# Fitting a minibinder to the loops of GldH

How does a helical protein grip a surface made mostly of loops? This site on GldH, a gliding motility lipoprotein from the Bacteroidota/Chlorobiota group, mixes aromatic rings, greasy side chains, lysines and exposed backbone. A partner must cover the oily parts without stranding polar groups away from water.

Target sequence: MKKILIVNFCLFILVSCNQSNIYTNYFSFSDNIWHSDSSIVFDFNSRDNKSLNFNLIISYSNNYPFQNIYTSYSLLDSSKNILKSNMIELELFEKKYGYPLGDGILKDFTVDTLIINSLGVKRNANYKLLVKHSMREIQLKGINRIALEIEK

Starting 91-residue minibinder: SEIDLSREEFAEAKERVQRILIASGFSEMEIIYIMRQLTVLGNEYFDGVEEYEIDPETAELLVAILLSDDPEEIRERAREVLERRRREREQ

In silico complex, binder last:
Amino acid sequence: MKKILIVNFCLFILVSCNQSNIYTNYFSFSDNIWHSDSSIVFDFNSRDNKSLNFNLIISYSNNYPFQNIYTSYSLLDSSKNILKSNMIELELFEKKYGYPLGDGILKDFTVDTLIINSLGVKRNANYKLLVKHSMREIQLKGINRIALEIEK
Amino acid sequence: SEIDLSREEFAEAKERVQRILIASGFSEMEIIYIMRQLTVLGNEYFDGVEEYEIDPETAELLVAILLSDDPEEIRERAREVLERRRREREQ
Repeated sequence: MKKILIVNFCLFILVSCNQSNIYTNYFSFSDNIWHSDSSIVFDFNSRDNKSLNFNLIISYSNNYPFQNIYTSYSLLDSSKNILKSNMIELELFEKKYGYPLGDGILKDFTVDTLIINSLGVKRNANYKLLVKHSMREIQLKGINRIALEIEK
Repeated sequence: SEIDLSREEFAEAKERVQRILIASGFSEMEIIYIMRQLTVLGNEYFDGVEEYEIDPETAELLVAILLSDDPEEIRERAREVLERRRREREQ
């Protein structure tokens, strides 16, 4: 009886999983340095979708030196046309007391930001999202990982 | 406040302080706060980065924590840093 209830609960959880996600990938900085001239490239296919949402996920250390990060992105189609380009400011630490604004445990935290909402795309087409930092540092320390999640 | 440490010595001192705070039963958020203040202090000292100002009295406590090899002093100073934060939030 409890096993049947647990199985039903697990099935309910699986149905509740994010089935709209069509792409997840990440880049980890093994030396903990993001160079200002280094663009992170995410290649993806739109699959059977006409509209997509893009979430940028930044994982950072409690040792990151600044309260914010300026991040630039450019979305390109297969012909290298720029479909969307922007620079955004993401707050990583609360300004007044310096508490981390991301989710995490003790030393490492993560923020998740919707950067592009409901972008019209061609079905079964290839795209690139380029991501770079726009801080003044040539060698930006304390960013552990940049991830992209795309949802229909 | 004056810090006479190399970058490497500063990093080692920060790690030692964190271990002592964990062993002393401070909450996760209290440890995060103190370690963040030490990071900001080091950025100012080594790189001249002033993302926000740490008030002079808190900075003195943080320097004392960083330079101490006495766990009891570190605990007492850490409590003082947290108490100063609490008083500022209540204003």

All structures and binding outcomes here are computed, not measured. Each candidate alters the binder and is compared with the current lead, initially the starting design.

## 1. I32L, M35L and R85I

Do these changes increase predicted binding, decrease it or leave it unchanged?

Result: Decreased. Originally, binder I32 nestles against target P100, L106 and F109, M35 grazes target N62, and R85 lies against target Y97 and Y99, hydrogen-bonding to the latter. The candidate cannot be placed reliably, so its contacts are unknown and no single change can be blamed.

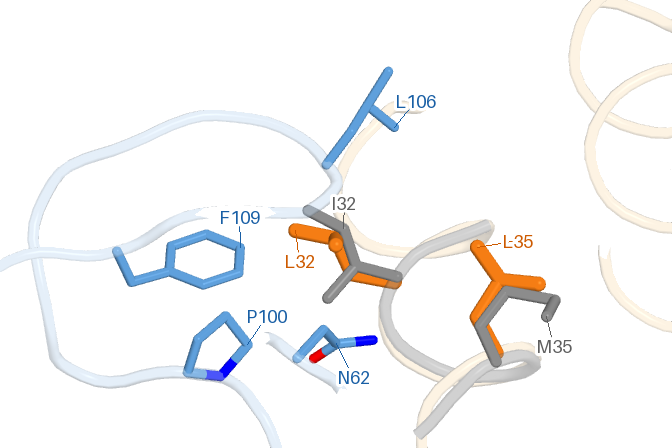
I32L and M35L near target N62, P100, L106 and F109, with old side chains gray, new ones orange and target residues blue. Throughout, dashed lines are the polar contacts of just the one model drawn; a bond that most other predictions lack is treated as absent in the text.

## 2. R85H

Is predicted binding enhanced by R85H?

Result: Yes, enhanced, and this becomes the lead. On helix 4, histidine preserves arginine's contacts with target Y97 and Y99, including the Y99 hydrogen bond. Binder Y52 now also meets target Y97 and hydrogen-bonds to its backbone, so the compact ring may help indirectly.

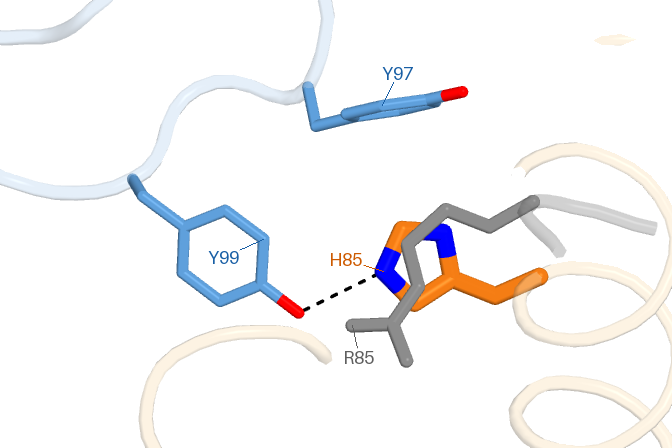
R85H beside target Y97 and Y99.

## 3. I31V, E51W and R89Y

Does this trio improve modelled binding?

Result: No, it worsens it. Binder V31 and Y89 still contact target L106 and Y97 respectively, while W51, in a loop, adds target F93 and G98 to F66 and Q67. However, binder Y52 loses its hold on target Y97, which may outweigh the broader coverage.

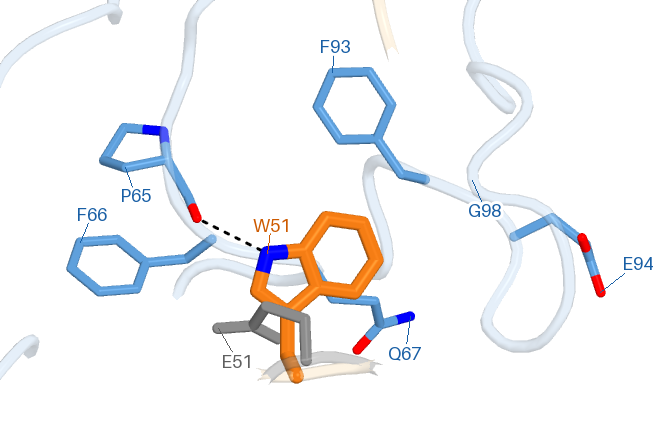
E51W among target F66, Q67, F93 and G98.

## 4. E28V, I31A and E51D

How do these changes affect predicted binding?

Result: It decreases. Binder D51 gains a hydrogen bond to target Q67's backbone, but the smaller V28 and A31 only skim the target's I105/L106 patch. Hydrogen bonds from binder I32 to target N62 and binder Y52 to target Y97 also disappear, leaving several possible causes.

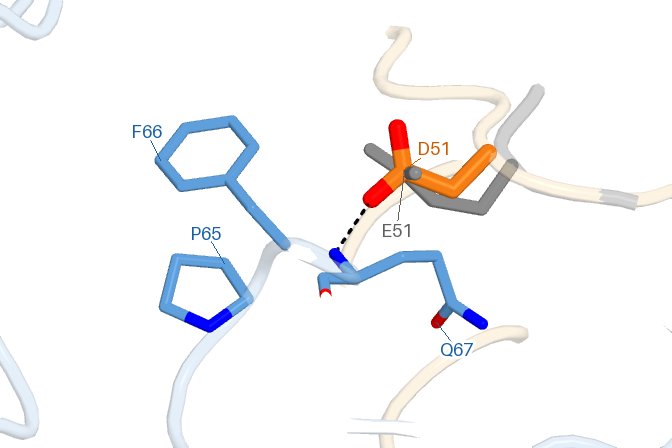
E51D beside target P65, F66 and Q67.

## 5. H85Y

Is modelled binding enhanced by H85Y?

Result: No, diminished. Tyrosine keeps target Y97 but gives up both packing and hydrogen bonding with target Y99. Binder I32 and Y52 lose their hydrogen bonds too. The larger ring apparently cannot reproduce histidine's geometry.

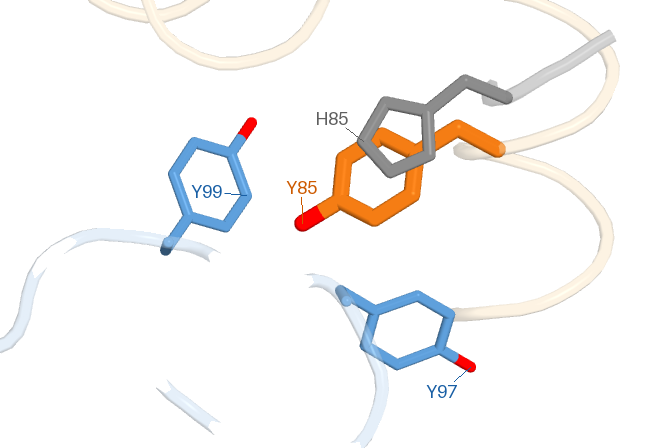
H85Y beside target Y97 and Y99.

## 6. I31N

Does I31N improve predicted binding?

Result: No, it's roughly neutral, and the lead stands. Asparagine rests against target L106 as isoleucine does, suggesting that this helix 2 position tolerates a polar side chain of similar size.

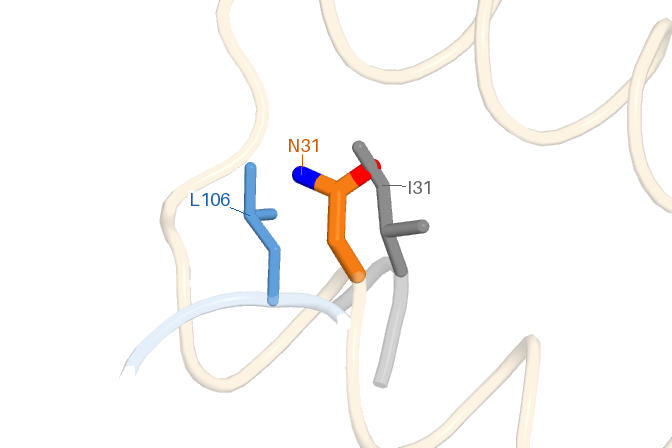
I31N beside target L106.

## 7. Q37V

Does Q37V raise predicted binding, lower it or leave it unchanged?

Result: It lowers it sharply. Glutamine reaches from helix 2 to hydrogen-bond with target Y97's backbone, whereas valine makes no lasting contact. Its short hydrocarbon side chain cannot form that bond, a likely reason for the drop.

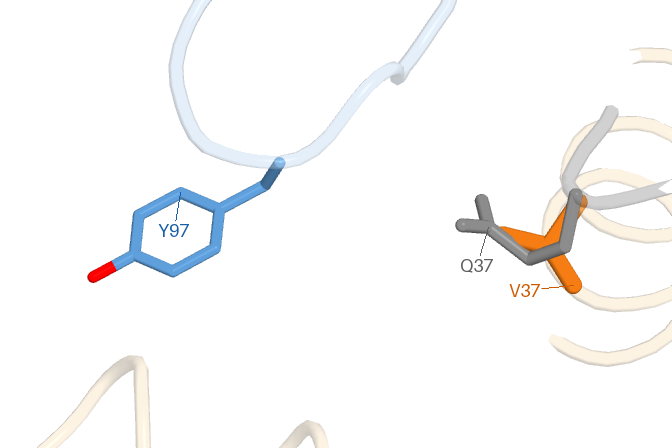
Q37V beside target Y97.

## 8. K14E, E44R and H85M

Is computed binding enhanced by this combination?

Result: No, diminished. K14E removes a hydrogen bond to target N63, and binder position 44 makes no consistent contact either way. Methionine merely brushes target Y99, surrendering histidine's grip on both tyrosines, and binder Y52 loses its hydrogen bond. Any of these losses could contribute.

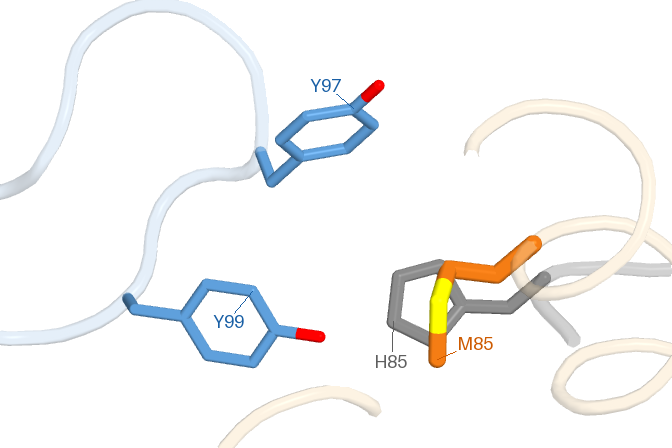
H85M beside target Y97 and Y99.

## 9. E15D

Does E15D improve modelled binding?

Result: No, it's about even and is not kept. Although binder E15, on helix 1, forms a salt bridge with target K107 in the starting design, it has no stable partner in the current lead. Aspartate finds none either. Binder I32's backbone bond to target N62 disappears without evident cost.

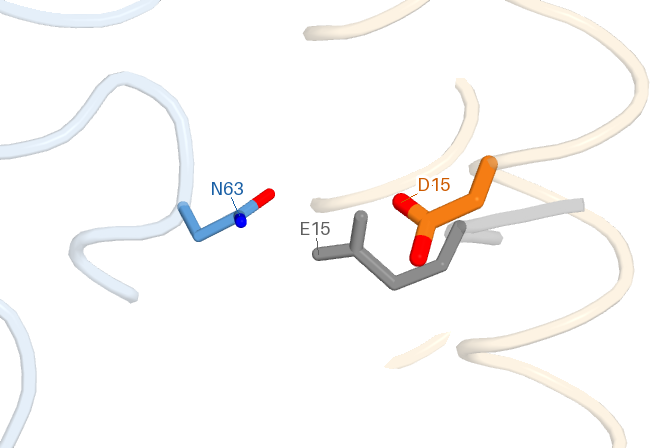
E15D with target N63.

## 10. K14E, Q37M and E88R

What do these changes do to predicted binding?

Result: They decrease it. Binder positions 14 and 37 lose their hydrogen bonds to target N63 and Y97, while R88, like glutamate, only grazes target Y97. Binder N43 and Y52 lose bonds to the target backbone too. Methionine offers glutamine's reach without its amide, though its share of the decline is unknown.

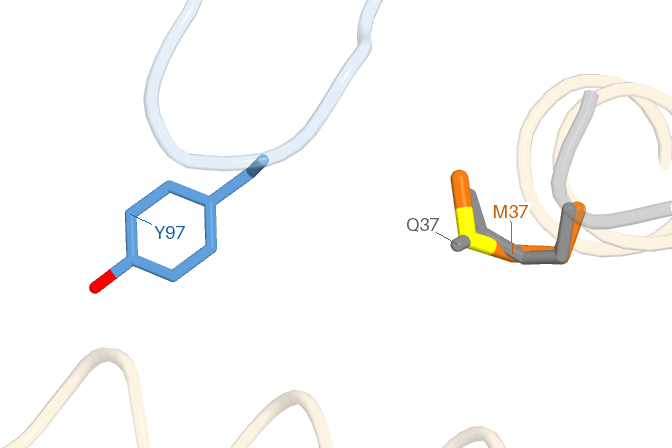
Q37M beside target Y97.

## 11. T39V

Is predicted binding enhanced by T39V?

Result: Yes, and it joins R85H in the lead. Threonine, on helix 2, presses against target N63 and hydrogen-bonds to it. Valine swaps the hydroxyl for a methyl and lightly touches target N62 through P65. Elsewhere, binder I22 gains target L106 and binder N43 loses packing against target P65. Valine may be cheaper to remove from water, but the contacts alone don't explain the gain.

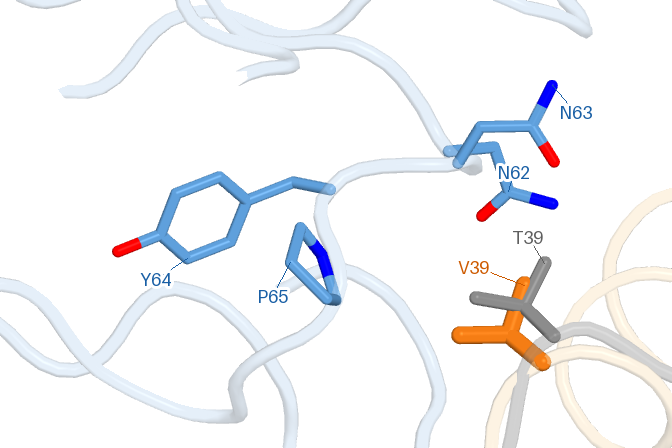
T39V along target N62, N63, Y64 and P65.

## 12. M35Y

Does M35Y improve computed binding?

Result: No, it's roughly neutral, so methionine stays. Tyrosine turns a glancing contact with target N62 into packing against N62 and N63. Meanwhile, binder Q18 and I22 let go of target K107 and L106, perhaps cancelling the benefit.

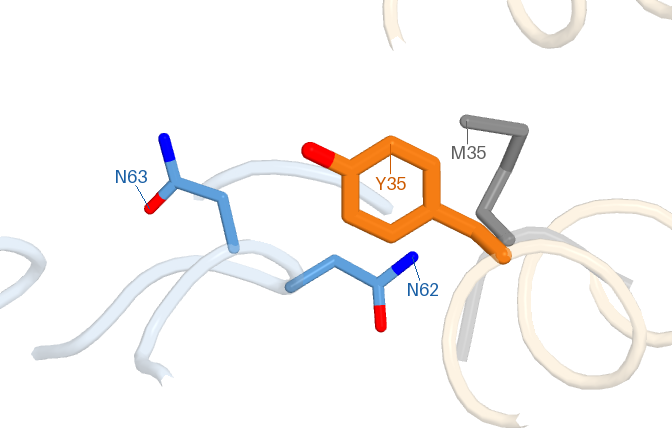
M35Y beside target N62 and N63.

## 13. N43K

Is predicted binding higher, lower or unchanged with N43K?

Result: Essentially unchanged, and the lead holds. Asparagine's hydrogen bond to target P65's backbone gives way to lysine's long chain lying against target P65 and F66, apparently an even trade.

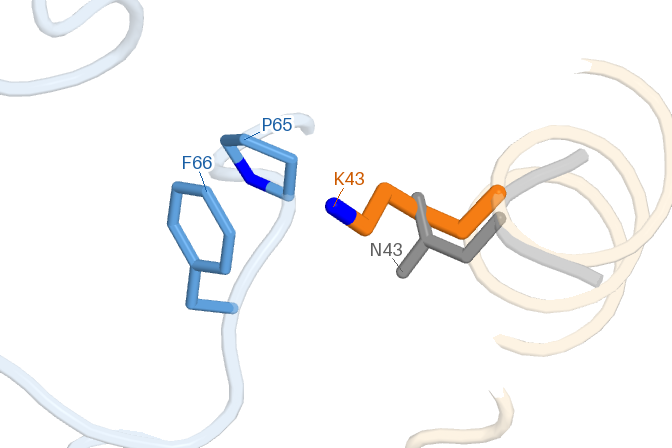
N43K beside target P65 and F66.

## 14. E28D, M29Q and E88D

Is modelled binding enhanced by this set?

Result: Yes, and all three enter the lead. On helix 4, D88 packs against target Y97 and hydrogen-bonds to it, where glutamate hardly touches. Binder Y33 also regains contact with that tyrosine. Binder D28 remains peripheral to target I105 and L106, and M29Q loosens contact with target Y99. Better engagement of Y97 is a plausible cause, but no change is tested alone.

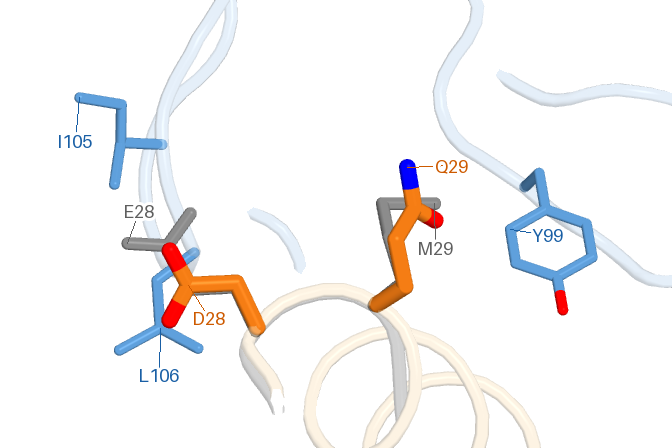
E28D and M29Q near target Y99, I105 and L106.

## 15. I32M

Does I32M improve predicted binding?

Result: No, it makes it worse. Methionine retains the backbone bond to target N62 and packing with target P100 and F109, but loses L106. Branched isoleucine may suit this hydrophobic cluster better than a flexible chain does.

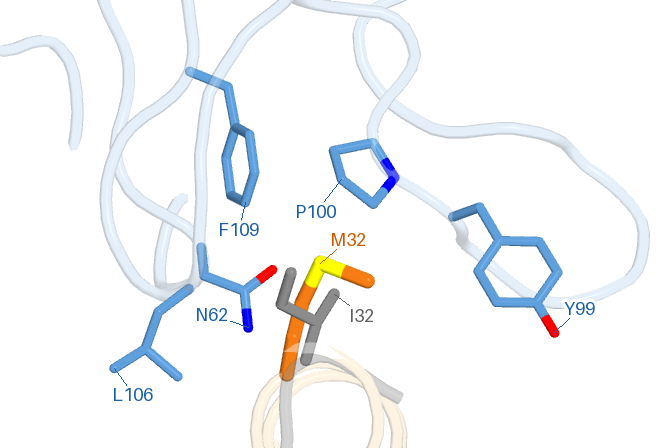
I32M among target N62, P100, L106 and F109.

## 16. I22L, I32M and V40W

How does computed binding respond to these changes?

Result: It decreases. This time binder M32 keeps all of isoleucine's partners and adds target Y99, while W40 reaches target Y97 and G98, unlike valine. But binder L22 only skims target L106, binder R36 and E51 lose target Q67, and binder Y52 loses its hydrogen bond. The added packing seems not to compensate.

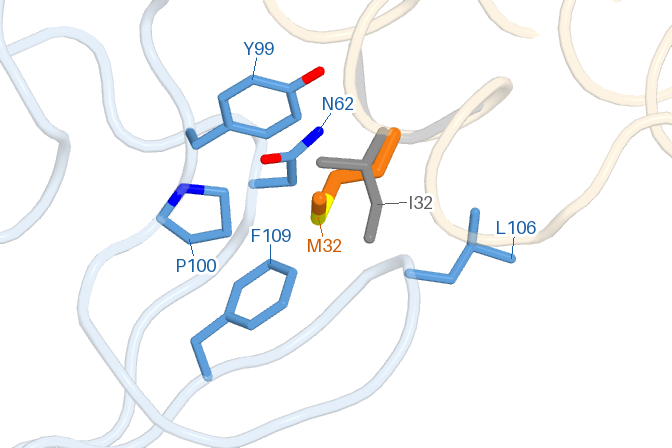
I32M among target Y99, P100, L106 and F109.

## What this target wants

The best design is candidate 14, carrying E28D, M29Q, T39V, R85H and E88D. Its modelled interface is confident, and its predicted binding is far better than the starting design's.

Final sequence: SEIDLSREEFAEAKERVQRILIASGFSDQEIIYIMRQLVVLGNEYFDGVEEYEIDPETAELLVAILLSDDPEEIRERAREVLERHRRDREQ

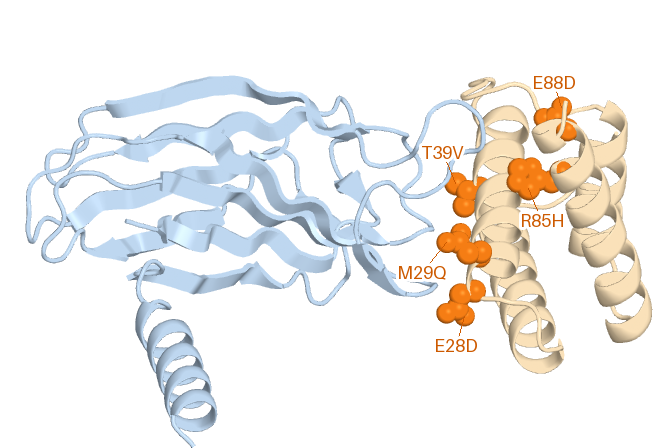
The final complex, with the target pale blue, the binder pale orange and side chains that differ from the start as orange spheres.

The predictions favor polar side chains that reach the target's loop backbone. Binder Q37, bonded to target Y97, is the clearest case. Binder R36, never varied, bonds to the backbone of target N62, Y64 and F66. Every candidate that loses binder Y52's bond to target Y97 fares worse, though always alongside other differences.

Around target Y97 and Y99, the models favor histidine at binder position 85, accompanied by Y33, D88 and R89. They prefer isoleucine at binder position 32 against target P100, L106 and F109, and valine over threonine at binder position 39. Binder positions 15, 31, 35 and 43 each tolerate an alternative.

The predictions argue against replacing the binder's Q37 amide with a nonpolar group, putting methionine at 32 or tyrosine at 85, and adding bulky rings at the expense of hydrogen bonds to the target's backbone.